Interviewer: The target is a CBS domain-containing protein from Alphaproteobacteria: MYVSDILRNKGARIVSVKADDPVAEAIALLCSNRIGAVLVLDHQENIVGIFSERDIVRSVHRHGKALLDKPVGELMTSPVITCSPGDPVASIEGMMTANRFRHVPVVDGGRLVGMISIGDVVKHRIEEAQAEVDALRRYIAL

The starting minibinder is: SREEEDEKELKIVYKAAKIFLEDPDTSPSSKKLMADTIFMAVNHLFNPYSPIAKELKKLLKKYM

In silico complex, binder last:
Amino acid sequence: MYVSDILRNKGARIVSVKADDPVAEAIALLCSNRIGAVLVLDHQENIVGIFSERDIVRSVHRHGKALLDKPVGELMTSPVITCSPGDPVASIEGMMTANRFRHVPVVDGGRLVGMISIGDVVKHRIEEAQAEVDALRRYIAL
Amino acid sequence: SREEEDEKELKIVYKAAKIFLEDPDTSPSSKKLMADTIFMAVNHLFNPYSPIAKELKKLLKKYM
């Protein structure tokens, strides 16, 4: 199973902001889309960062009420680790676990083509486990 | 340890969230937005069943 297989199945909607957008706008997008991270893009659609729930958690005690008015670029995670459509899903799972991040943008030929979340990886693992159970049930029924 | 570090972080977040949410100069819509986001983050990033996570979620629910 490759990253391209996940992208094919989920349909790709990429939610993004600009670095000079206020944190309040990024948070509104996280909440309304029920996602844990948004991409931060420049005017040329290049990835300049990721802004996530973890960035909010780290920042709330430093900035208090001013947090919502800060530009996303001050608080985002940069640089961004990316993957390719041809990467094995197991490699992405290992990278997410080792680095404790939950979202990886997918880049193909220098172009952003989607994003893989830990939820996408977990769904894949559940589907694999169910296929093994179903195969075993067919074997036992013989 | 990782669990000990997570507990320390959640205690800091609890104090900061309480100050933010109880500030009378902060709008109700800003309070709800922050509470919703921290609630989502606690469930995604930490053990949501730890005593400190439960206490934080009780606080947040007042504004959700």

All structures and outcomes discussed here are a model's predictions, plausible but unconfirmed by measurement.

What does F20M, in the binder's first helix, do?

Designer: It brings a large predicted gain and joins the parent sequence. F20 rests against target G64, K65 and L68. Methionine keeps only K65, while binder M34 picks up target L67. Perhaps a flexible chain lets the surfaces settle together better than a rigid ring does.

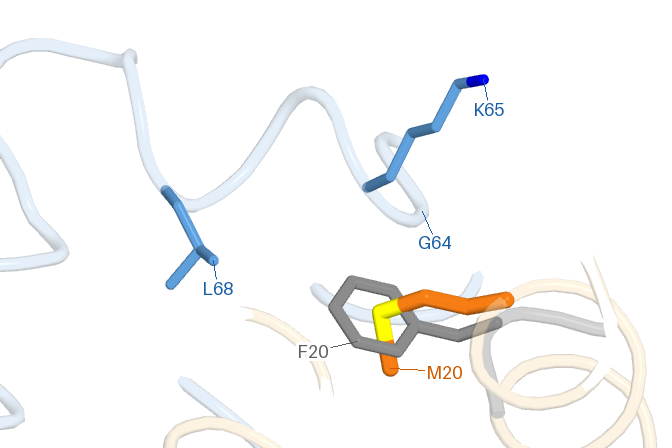
F20M near target G64, K65 and L68, with the old side chain gray, the new one orange and target residues blue. Here and below, any dashes link polar atoms that lie close in one sampled model; the description keeps to bonds found in a majority of the models.

Interviewer: What about V13A, T37I and L60A, one in each binder helix?

Designer: Predicted binding is stronger, and all three are kept. I37 retains threonine's contacts with target I27 and I56 and adds L30 and C31, a nonpolar patch that plausibly suits isoleucine. A13 gives up target V60, and binder position 60 has no lasting contact either way. Binder D6 also gains a salt bridge to target R54. No single substitution can take the credit.

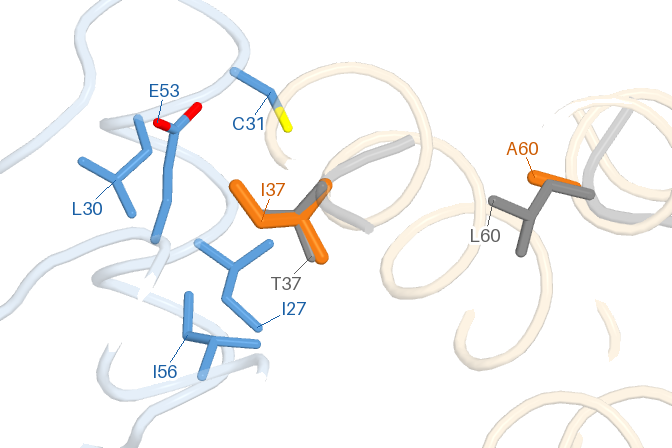
T37I and L60A, with target I27, L30, C31 and I56.

Interviewer: And M40R, in the second helix?

Designer: A large predicted loss, so the parent sequence stays. M40 lies against target L30, C31, R34 and E53, whereas the arginine variant cannot be placed reliably. A positive charge may sit badly beside nonpolar residues and the target's own R34.

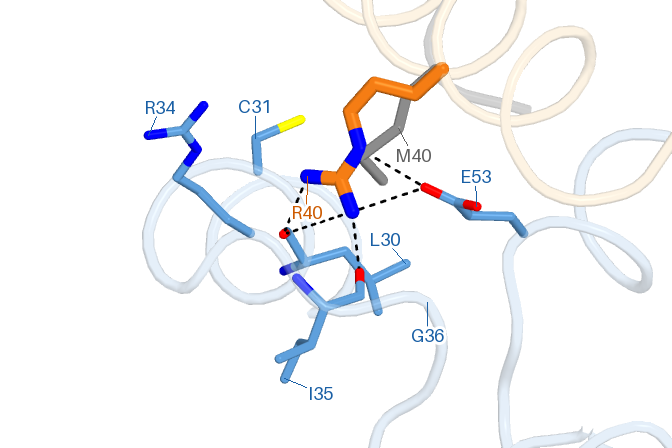
M40R among target L30, C31, R34 and E53.

Interviewer: How do A16G, T26R and A41S fare together?

Designer: Predicted binding is much weaker. In a binder loop, R26 gains a hydrogen bond to the backbone of target K65, and S41 meets target E53 as alanine does. But G16 only grazes target V60 and H61, where alanine packs, and binder M20 loses target G64 and K65. Glycine may loosen the first helix, though this round doesn't isolate it.

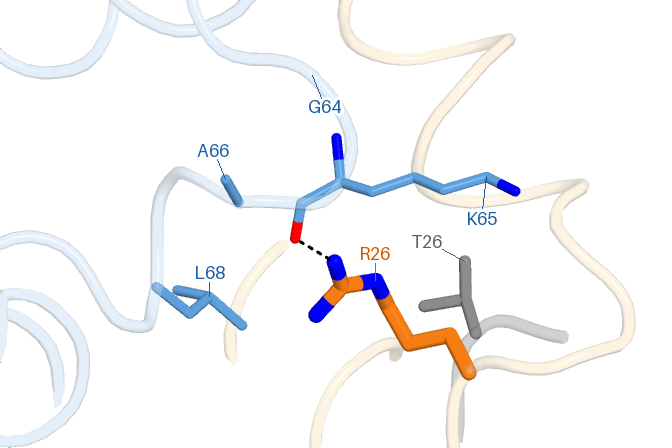
T26R beside target G64, K65, A66 and L68.

Interviewer: What happens with H44R, in the second helix?

Designer: It is predicted to be damaging. H44 nestles against target E53, hydrogen-bonds to it and makes a backbone hydrogen bond with target R102. Arginine instead forms a salt bridge with E53 and a hydrogen bond to the backbone of target I35. The charge pair apparently doesn't make up for the compact ring's fit.

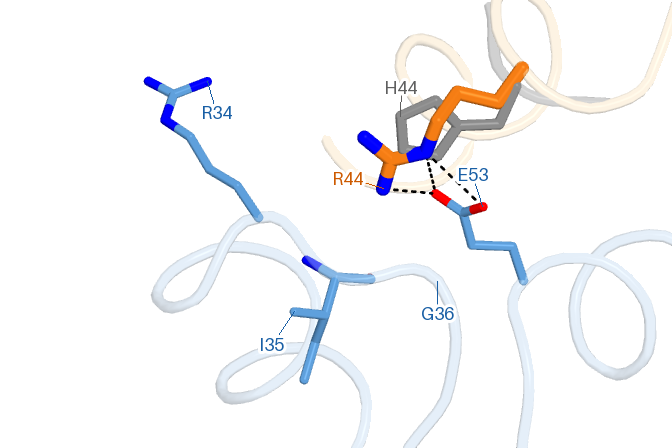
H44R with target R34, I35, G36 and E53.

Interviewer: And L33I, earlier in that helix?

Designer: The predicted loss is large. L33 covers target A24, I27 and A28, but with isoleucine no dependable binding arrangement emerges. Both are nonpolar and equal in size, so shape probably matters here.

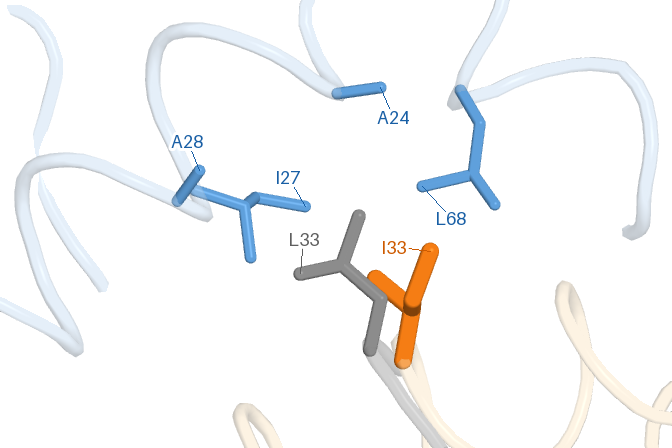
L33I facing target A24, I27, A28 and L68.

Interviewer: What comes of combining M20L, D36K and L45Y?

Designer: Much weaker predicted binding. L20 touches target G64 and K65, as M20 does in this parent sequence, and position 36 still just brushes target C31. Y45 keeps leucine's partners, target E53, R54 and R102, and hydrogen-bonds to the backbone of G36. However, binder L33, I37 and M40 lose target A28, C31 and L30 respectively, suggesting that the second helix shifts.

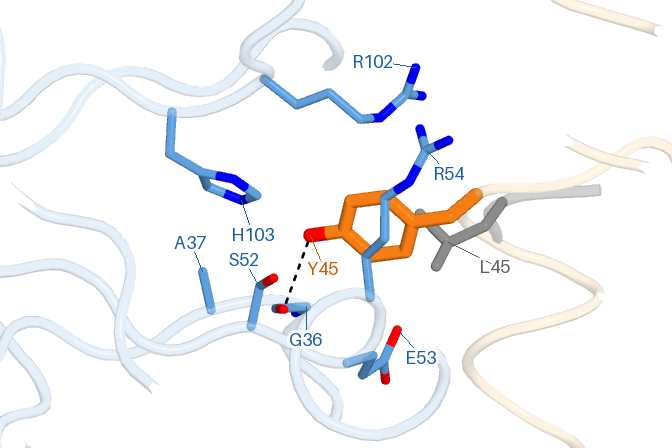
L45Y near target G36, E53, R54 and R102.

Interviewer: What about I12G, in the first helix?

Designer: It is predicted to be severely damaging. I12 leans on target H61, which glycine hardly reaches. Removing the side chain likely costs both packing and helix stability.

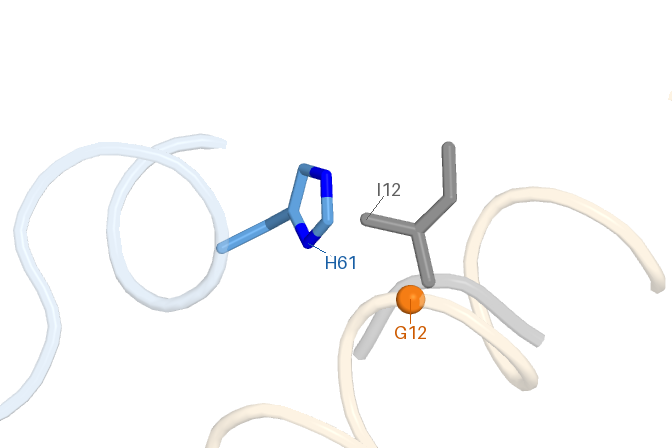
I12G opposite target H61.

Interviewer: And E9L, a turn away?

Designer: Predicted binding is far weaker. E9 forms salt bridges with target R54 and R58, while leucine simply rests on target V57 and R58. Nonpolar contact seems a poor exchange for a negative charge beside these arginines.

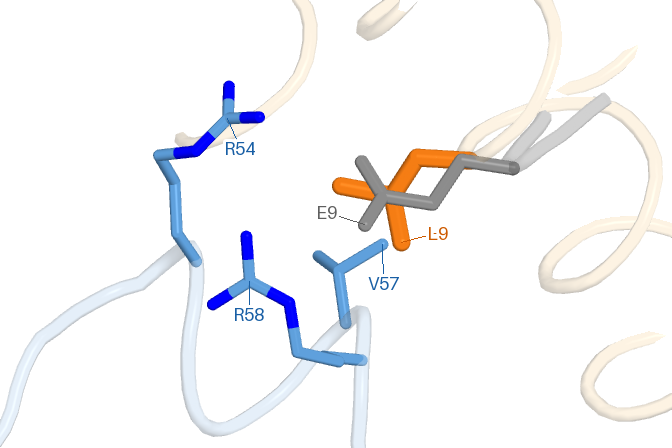
E9L with target R54, V57 and R58.

Interviewer: How does the round with A16Q, M40W and L45D go?

Designer: It gives a large predicted loss. In the parent sequence, A16 meets target V60 and H61, while M40 and L45 flank target E53. The variant has no trustworthy placement, so contacts can't identify the cause. Crowding by glutamine or tryptophan is possible, as is repulsion between aspartate and E53.

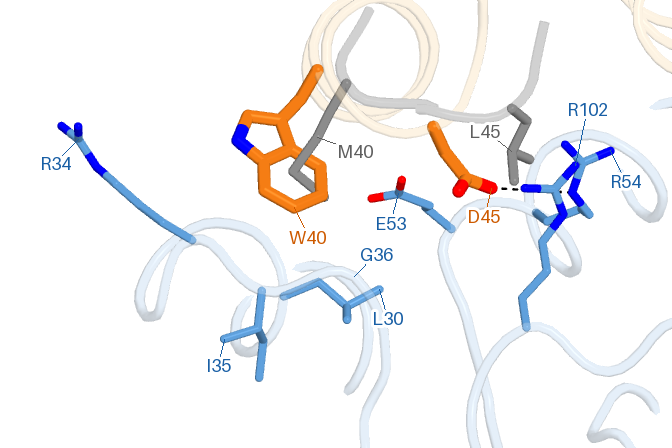
L45D and M40W, with target L30, R34, E53, R54 and R102.

Interviewer: What of A17P, I37L and L45R?

Designer: Together they are predicted to be very damaging. P17 packs more closely on target V60 than alanine does, but proline tends to distort helices. L37 trades target L30 and C31 for E53. R45 loses leucine's packing and brings a positive charge near target R102. Any of these could contribute.

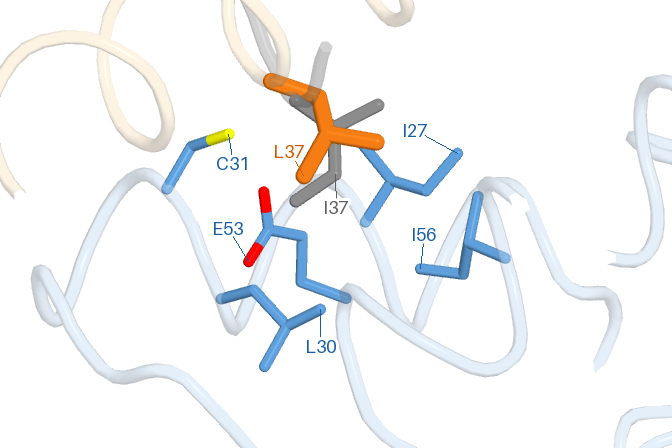
I37L among target I27, L30, C31, E53 and I56.

Interviewer: What does E9D do?

Designer: Predicted binding is weaker. Aspartate keeps the salt bridge to target R54 but drops the one to R58. The loss is milder than with leucine, which suggests that charge helps and glutamate's extra reach matters too.

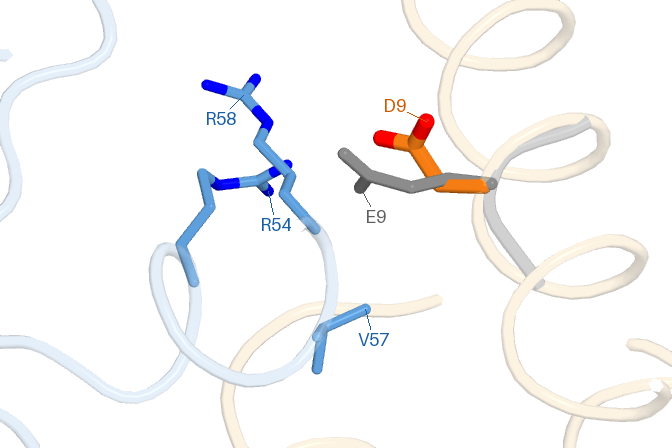
E9D beside target R54, V57 and R58.

Interviewer: And D6E, A16V and L45H together?

Designer: A large predicted loss follows. D6 normally pairs with target R54, A16 sits against target V60 and H61, and L45 against target E53, R54 and R102. The variant's position is too uncertain to show what replaces those contacts or which substitution is responsible.

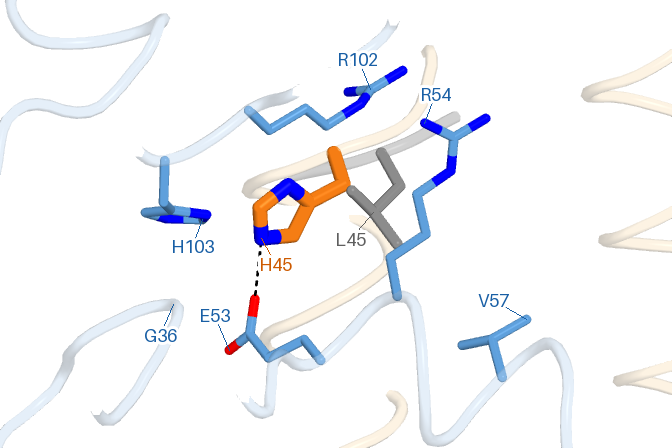
L45H near target E53, R54, V57 and R102.

Interviewer: How about M40L?

Designer: Predicted binding is much weaker. Leucine holds on to target C31 and E53 but misses L30 and R34. Taken with the arginine result, this suggests the site favors a chain that is long, unbranched and also uncharged.

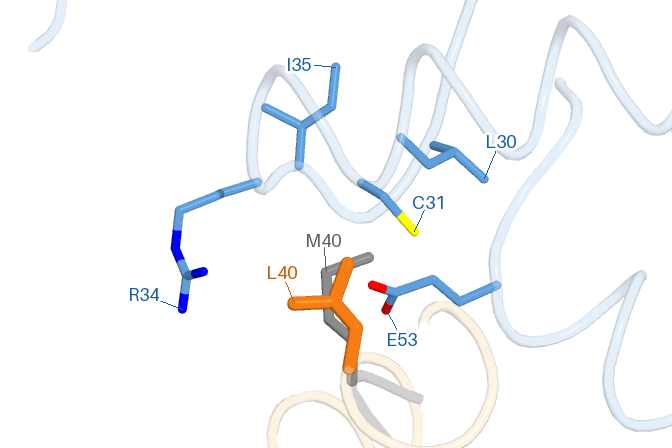
M40L with target L30, C31, R34 and E53.

Interviewer: And L33F?

Designer: It is predicted to be highly damaging. Leucine's fit against target A24, I27 and A28 gives way to an uncertain placement, as with isoleucine. The ring may be too bulky for a patch that seems selective about shape.

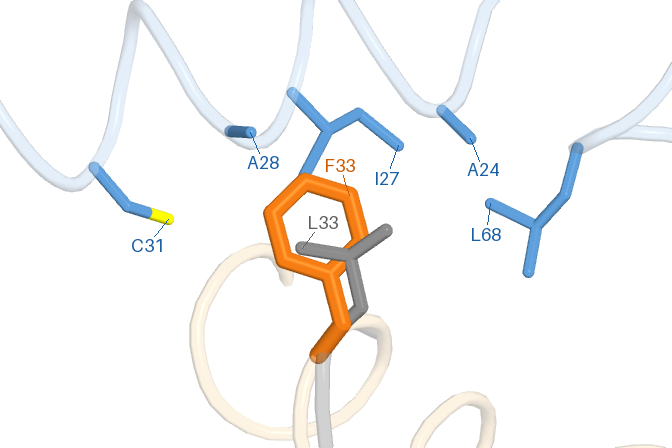
L33F overlaid on the parent's pose, with target A24, I27, A28, C31 and L68.

Interviewer: What happens with E9Q?

Designer: The predicted loss is large. Glutamine touches target V57 but forms no salt bridge to R54 or R58, and binder D6 also loses its pairing with R54. Since glutamine is about glutamate's size, charge is the likely missing ingredient.

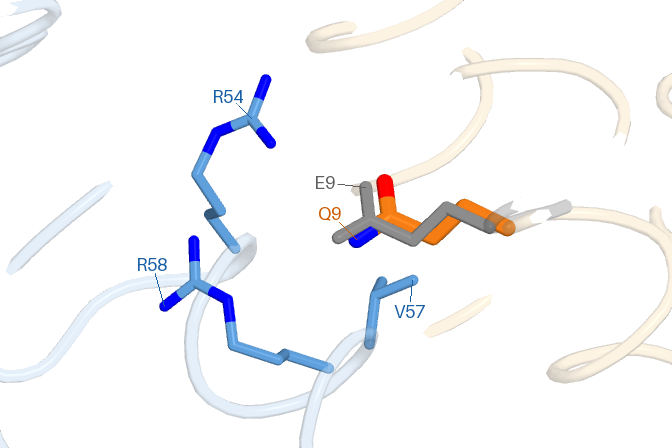
E9Q facing target R54, V57 and R58.

Interviewer: What about I38F, in the second helix?

Designer: It is predicted to be advantageous and is kept. I38 has no consistent target contact, whereas phenylalanine reaches target V60. Binder E9 adds packing against target R58, though binder M34 loses target L67. The larger ring plausibly fills spare room at the interface.

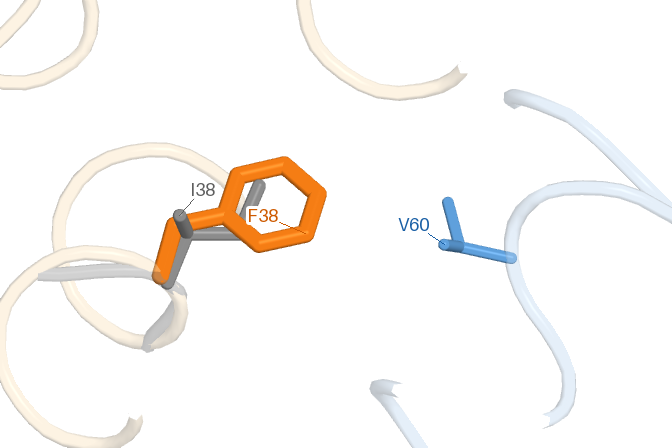
I38F next to target V60.

Interviewer: Which design comes out best overall?

Designer: The one carrying V13A, F20M, T37I, I38F and L60A. Its interface is modelled with confidence, and its predicted binding is much stronger than the starting design's: SREEEDEKELKIAYKAAKIMLEDPDTSPSSKKLMADIFFMAVNHLFNPYSPIAKELKKLAKKYM

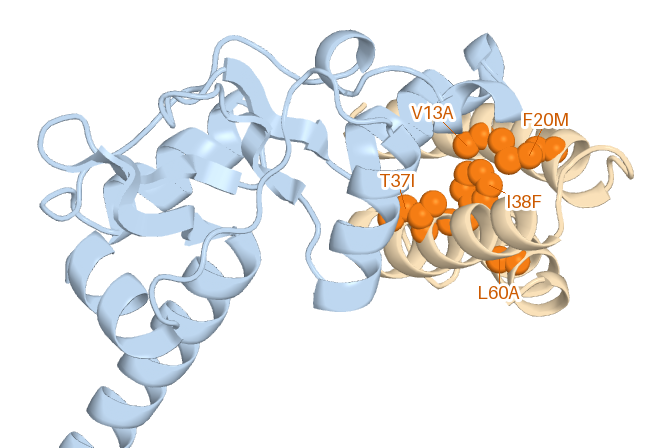
The whole final complex, with the target pale blue, the binder pale orange and side chains that differ from the start as orange spheres.

Interviewer: So what does this target want from a binder?

Designer: The predictions favor closely fitted nonpolar side chains: leucine at binder position 33 against target A24, I27 and A28, methionine at 40 spanning target L30 to R34, phenylalanine at 38 on target V60, and methionine at 20 by target K65. Binder I12 supplies packing on target H61. Binder A16, I37 and L45 also look well suited, although they change only in combined rounds.

Around that packing, the predictions favor glutamate at binder position 9, with the charge and length to pair with target R54 and R58, and histidine at 44 against target E53.

They disfavor neutralizing or shortening binder E9, putting glycine at 12, placing arginine at 40 or 44, and even conservative swaps at 33 and 40. A new hydrogen bond or salt bridge is no assurance of stronger predicted binding when existing packing is lost along the way.